The target is a BON domain-containing protein from Planctomycetia, possibly a single domain of it.

Target sequence: MKSTSSHQLTTLSRKASMKADSRNEITRAAREVLSASSVRELRFLRVDGNTSHLELTGRVGSYYHKQLAQETIRQVARGMQMVNRVQVTA

Starting minibinder sequence: SKELEAVLRFLRSPEGQRVLRMFEEQIRNGAITSDDQADDFKGNAYAMALDEAGLPVDWSPPELSEEQRRTMEAALREVARERGGLLAALLN

All structures and binding outcomes here come from computational predictions of the complex, not from measurements.

## Mutant 1: E15D and R18K

With E15D and R18K in its second helix, the binder is predicted to bind more tightly than the starting design. Its Glu15 lies against the target's Ser62 and hydrogen-bonds to the backbone of Tyr64; the shorter Asp15 touches Ser62 and Tyr63 and bonds to the Tyr63 backbone. The binder's Lys18 rests on target Tyr64, as the arginine does.

A target helix begins here, and a short, negatively charged side chain plausibly suits its exposed backbone NH groups, though neither edit is tested alone. Both are carried forward.

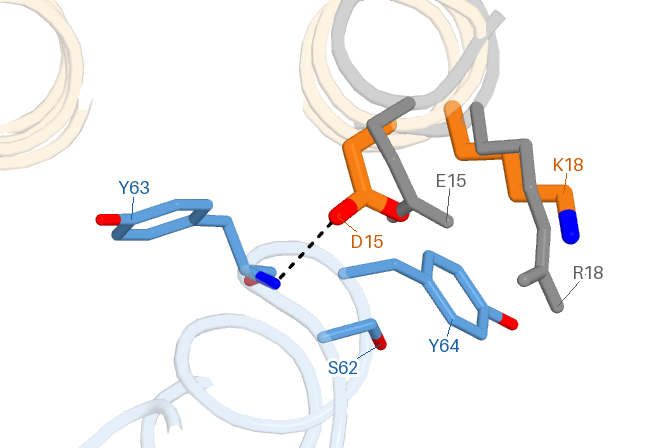
E15D and R18K beside target Ser62, Tyr63 and Tyr64, with old side chains in gray, new ones in orange and target residues in blue. Here and below, any dashes link polar atoms that lie close in one sampled model; some don't hold up in repeat predictions, and the text doesn't count them.

## Mutant 2: D15L and D40M

Combining D15L in helix 2 with D40M in helix 3 gives a mutant predicted to bind much more weakly than the best design so far. It cannot be placed reliably on the target. Leucine cannot reproduce Asp15's hydrogen bond to the target backbone, and methionine cannot form Asp40's salt bridge with target Arg74. Either loss could matter, and neither edit is kept.

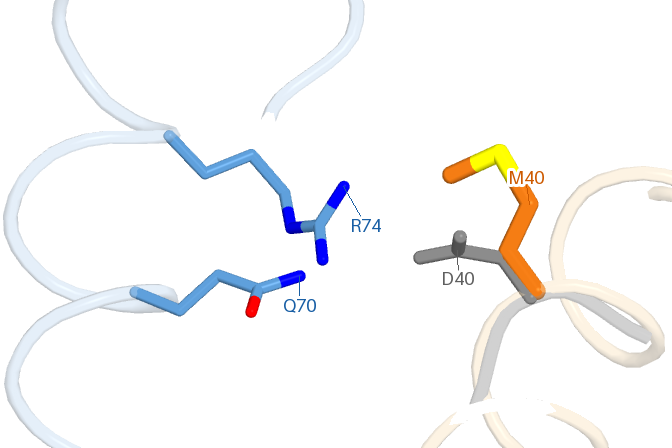
D40M laid onto the earlier design's pose, near target Gln70 and Arg74.

## Mutant 3: F41Y and P61L

The mutant carrying F41Y in helix 3 and P61L in the following loop is predicted to bind more tightly. The binder's Phe41 only grazes target Gln67 and Glu71, whereas Tyr41 sits against Glu71 and hydrogen-bonds to it. Leu61 gives up the proline's contact with target Val83 and finds no steady partner. Elsewhere, the binder's Asp15 gains a bond to the backbone of target Tyr64, while its Met48 loses touch with target Lys66.

A hydroxyl meeting a carboxylate is a likely source of the gain, but the two edits cannot be separated. Both join the best design so far.

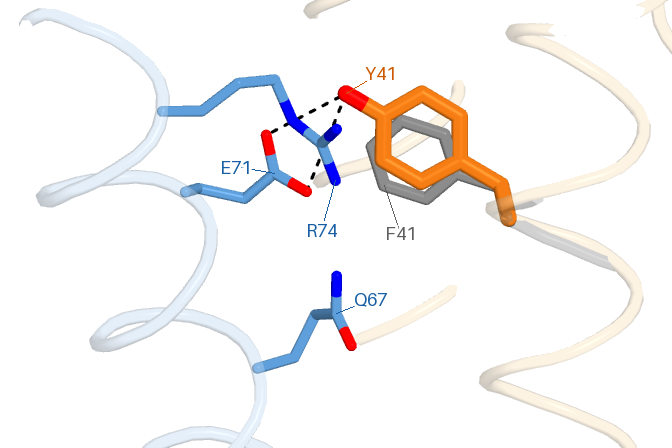
F41Y with target Gln67, Glu71 and Arg74.

## Mutant 4: M22L

After the single edit M22L in helix 2, the binder is predicted to bind more tightly. Its Met22 reaches across target Tyr64, Gln67, Leu68 and Glu71, and Leu22 keeps all of these except Glu71. The less flexible leucine may fit the nonpolar surface around target Tyr64 and Leu68 with less freedom of motion to lose. The edit is kept.

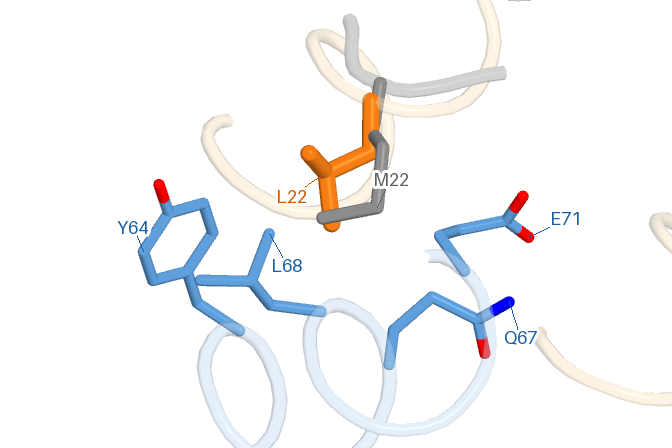
M22L among target Tyr64, Gln67, Leu68 and Glu71.

## Mutant 5: V19W and Q26R

V19W and Q26R, both in helix 2, yield a binder predicted to bind far more weakly. Its Val19 sits against target Tyr63 and Tyr64, but Trp19 meets Gln67 instead. Its Arg26 forms a salt bridge with target Glu71, which the glutamine hardly reaches, and its Asn44 gains a hydrogen bond to target Gln67.

Meanwhile, binder Asp15 loses its bond to target Tyr64, and binder Phe23 comes off target Gln67. The bulky tryptophan may disrupt the fit around the tyrosines by more than the new polar contacts repay. Both edits are dropped.

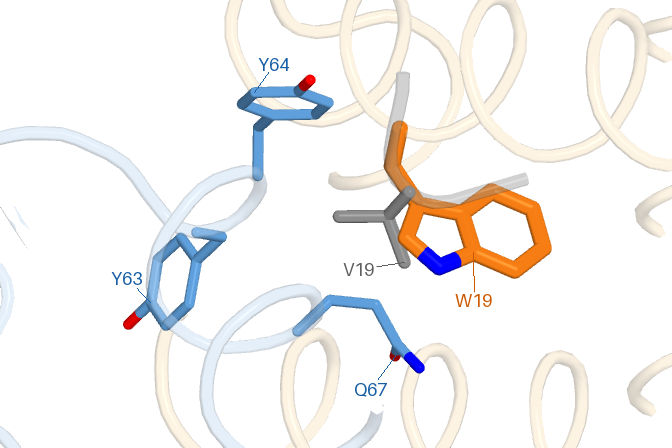
V19W beside target Tyr63, Tyr64 and Gln67.

## Mutant 6: D15M and K18R

With D15M and K18R in helix 2, the design is predicted to bind much more weakly, and no dependable bound arrangement emerges. Methionine lacks the carboxylate that links binder Asp15 to the backbone of target Tyr63 and Tyr64. Since Arg18 is accommodated in the starting binder, D15M is the likelier cause, though it is not isolated. The best design so far is unchanged.

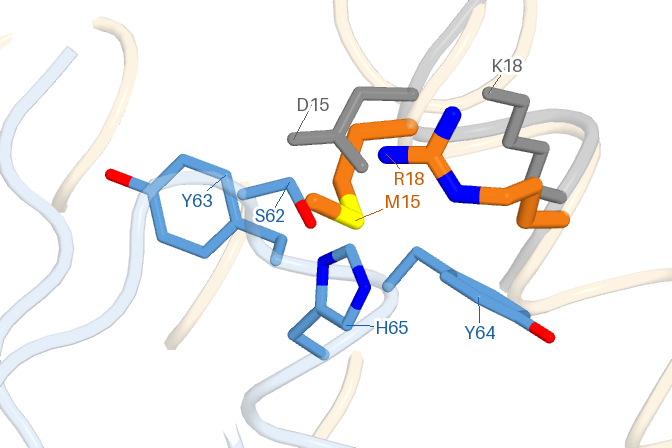
D15M and K18R laid onto the earlier pose, with target Ser62, Tyr63, Tyr64 and His65.

## Mutant 7: M48Q

The helix 3 mutant M48Q is predicted to bind far more weakly. The binder's Met48 lies against target Tyr63 and Gln67; Gln48 still touches Tyr63 and now hydrogen-bonds to Gln67. Binder Tyr41 also gains contact with that glutamine, but binder Phe23 leaves it, and binder Val19 leaves target Tyr64.

The two side chains are similar in length, which suggests that methionine's nonpolar surface is worth more here than an added hydrogen bond. Met48 stays.

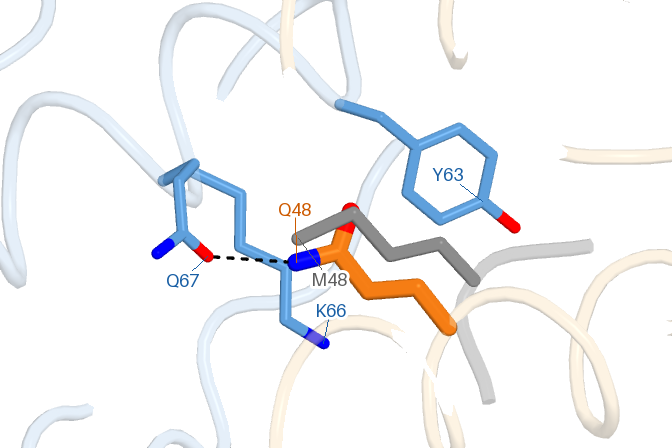
M48Q with target Tyr63, Lys66 and Gln67.

## Mutant 8: K18Y and L22M

Making K18Y and L22M in helix 2 produces a design predicted to bind much more weakly. The binder's Lys18 and Leu22 both touch target Tyr64, but the mutant's placement is too uncertain to assign new contacts. L22M reverses an earlier gain, yet previous designs with methionine there still dock, so a rigid ring at position 18 probably adds to the damage. Neither edit is carried forward.

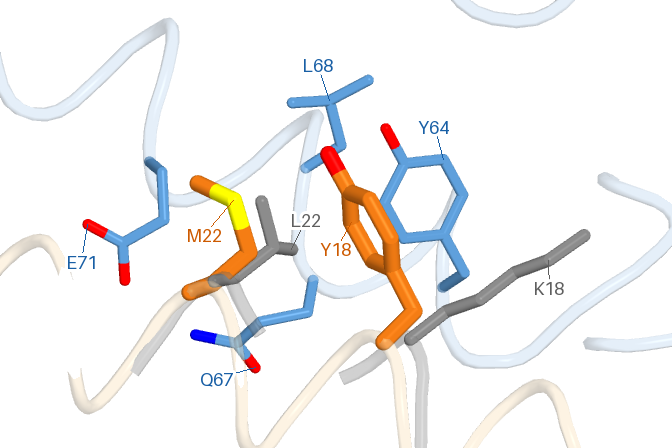
K18Y and L22M laid onto the earlier pose, near target Tyr64, Gln67, Leu68 and Glu71.

## Mutant 9: L22I and L61V

A binder with L22I in helix 2 and L61V in the loop is predicted to bind far more weakly. Its Ile22 keeps target Tyr64 and Leu68 but trades Gln67 for Glu71. The binder shifts on the target, and its Val19 loses contact with target Tyr64.

Neither leucine nor valine at binder position 61 makes a lasting contact, so suspicion falls on isoleucine, whose branch next to the backbone may fit poorly. The pair is discarded.

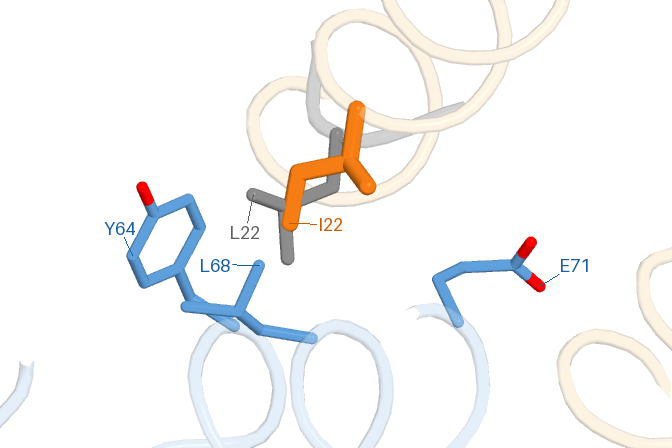
L22I with the old binder laid onto the new pose, beside target Tyr64, Leu68 and Glu71.

## Mutant 10: L22F and M48L

When L22F in helix 2 accompanies M48L in helix 3, the binder is predicted to bind much more weakly. Its Leu22 and Met48 each touch target Gln67 and one of the tyrosines, while the mutant has no trustworthy docked position. Both replacements are hydrophobic, suggesting that shape also matters at one or both sites. Leu22 and Met48 are retained.

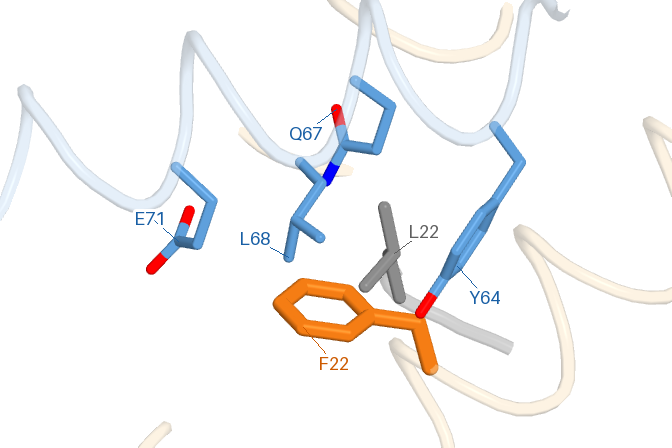
L22F with target Tyr64, Gln67, Leu68 and Glu71.

## Mutant 11: L61I

With the loop edit L61I, the mutant is predicted to bind about as tightly as the best design so far. Neither side chain holds a steady contact with the target, which probably explains the indifference. The binder's Asn44 picks up contact with target Gln67 without evident benefit. Leu61 stays.

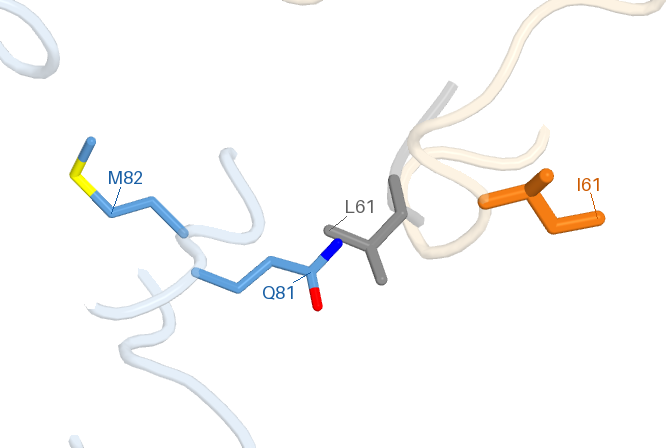
L61I with target Gln81 and Met82.

## Mutant 12: D15N and Y41R

D15N in helix 2 and Y41R in helix 3 together give a binder predicted to bind far more weakly. Its position on the target is unresolved. Asparagine removes the charge facing the backbone of target Tyr63 and Tyr64, while arginine replaces the tyrosine bonded to target Glu71. Arginine could in principle pair with that glutamate, but nothing here shows that it does. Both edits are set aside.

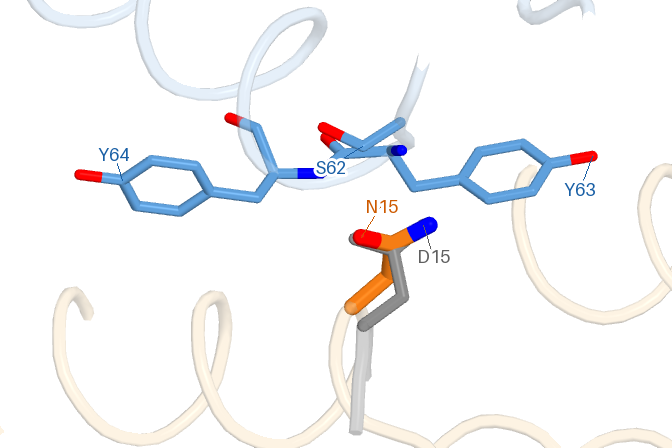
D15N laid onto the earlier pose, beside target Ser62, Tyr63 and Tyr64.

## Mutant 13: M48I and S60K

Carrying M48I in helix 3 and S60K in the loop, this mutant is predicted to bind much more weakly. Its Ile48 keeps target Tyr63 and Gln67 and adds Lys66, while its Lys60, like the serine, only brushes target Val83. The binder's Tyr41 and Asn44 gain contacts with target Gln67.

However, binder Asp15 loses target Ser62 and the bond to Tyr64, and binder Val19 loses target Tyr63. As with M48Q, gains around the glutamine seem not to offset a looser hold on the tyrosines. Neither edit is kept.

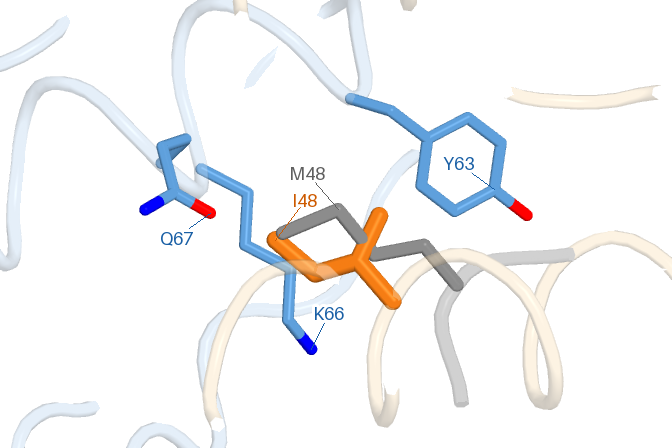
M48I among target Tyr63, Lys66 and Gln67.

## Mutant 14: D15N

With D15N alone in helix 2, the binder is predicted to bind far more weakly. Its Asp15 bonds to the backbone of target Tyr63 and Tyr64, whereas the Asn15 mutant cannot be docked with confidence. The side chains have nearly the same shape, so the carboxylate's charge and paired acceptor oxygens appear to be what counts. This edit could by itself account for mutant 12. Asp15 stays.

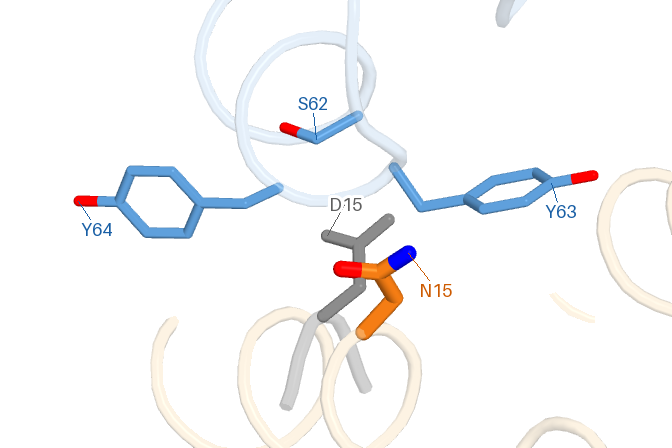
D15N with target Ser62, Tyr63 and Tyr64.

## Mutant 15: W59G and S60W

The loop edits W59G and S60W move a tryptophan along by one position, and the result is predicted to bind more weakly. Binder Trp59 rests on target Lys66, while Gly59 only skims Asn84 and Arg85. Binder Trp60 settles against target Val83 and Arg85, which the serine scarcely reaches.

The binder's Asn44 gains a hydrogen bond to target Gln70, but its Tyr41 loses the one to Glu71 and takes over from its Phe23 in touching target Gln67. The new contacts apparently do not replace the old, and glycine may also loosen the loop. The edits are dropped.

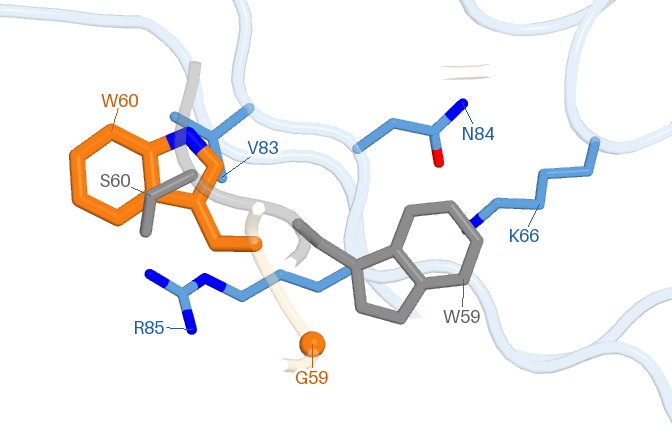
W59G and S60W near target Lys66, Val83, Asn84 and Arg85.

## Mutant 16: L22K and W59F

Pairing L22K in helix 2 with W59F in the loop gives a design predicted to bind much more weakly, with no reliable placement on the target. Lysine brings a charge to where binder Leu22 meets target Tyr64 and Leu68, and phenylalanine offers target Lys66 a smaller ring. Either could contribute, and neither is kept.

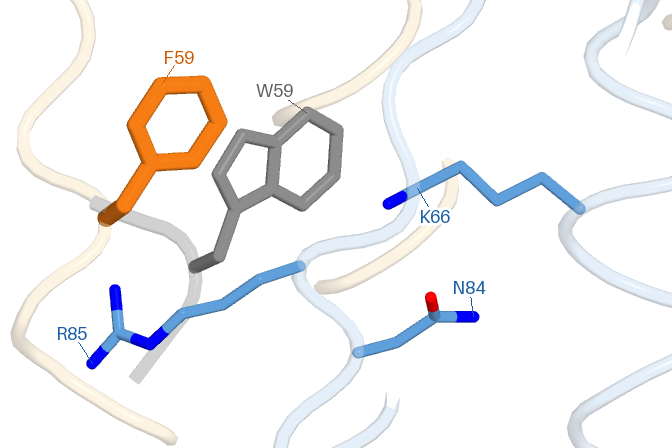
W59F laid onto the earlier pose, with target Lys66, Asn84 and Arg85.

## The final design and what the target wants

The best design overall is mutant 4, which carries E15D, R18K, M22L, F41Y and P61L. It is predicted to bind much more tightly than the starting design, and its interface is modelled with confidence.

Final sequence: SKELEAVLRFLRSPDGQKVLRLFEEQIRNGAITSDDQADDYKGNAYAMALDEAGLPVDWSLPELSEEQRRTMEAALREVARERGGLLAALLN

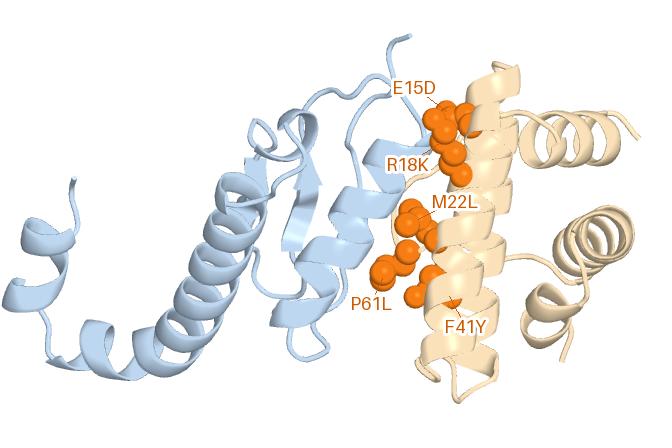
The final complex, with the target in pale blue, the binder in pale orange and side chains that differ from the start as orange spheres.

The predictions favor a binder built around the target's Tyr63 and Tyr64. Binder position 15 needs an acidic side chain, preferably aspartate, to meet their backbone; every mutant with a neutral residue there loses its defined placement. The binder's Phe10, Lys18, Val19, Asp51 and Glu52 surround the tyrosines, although positions 10, 51 and 52 are untested.

Along the target helix, the predictions favor leucine at binder position 22 and methionine at 48, with Phe23 joining them against target Gln67. They also support a hydrogen-bonding tyrosine at 41 for target Glu71 and tryptophan at 59 against target Lys66, though this evidence comes from paired edits. Binder position 61 accepts leucine or isoleucine.

The changes to avoid are neutralizing binder position 15, making 48 polar and, less certainly, putting large rings at 18 or 19, charge at 22, or isoleucine at 22 or 48. Extra hydrogen bonds or salt bridges bring no net predicted gain when the fit around the target's two tyrosines loosens.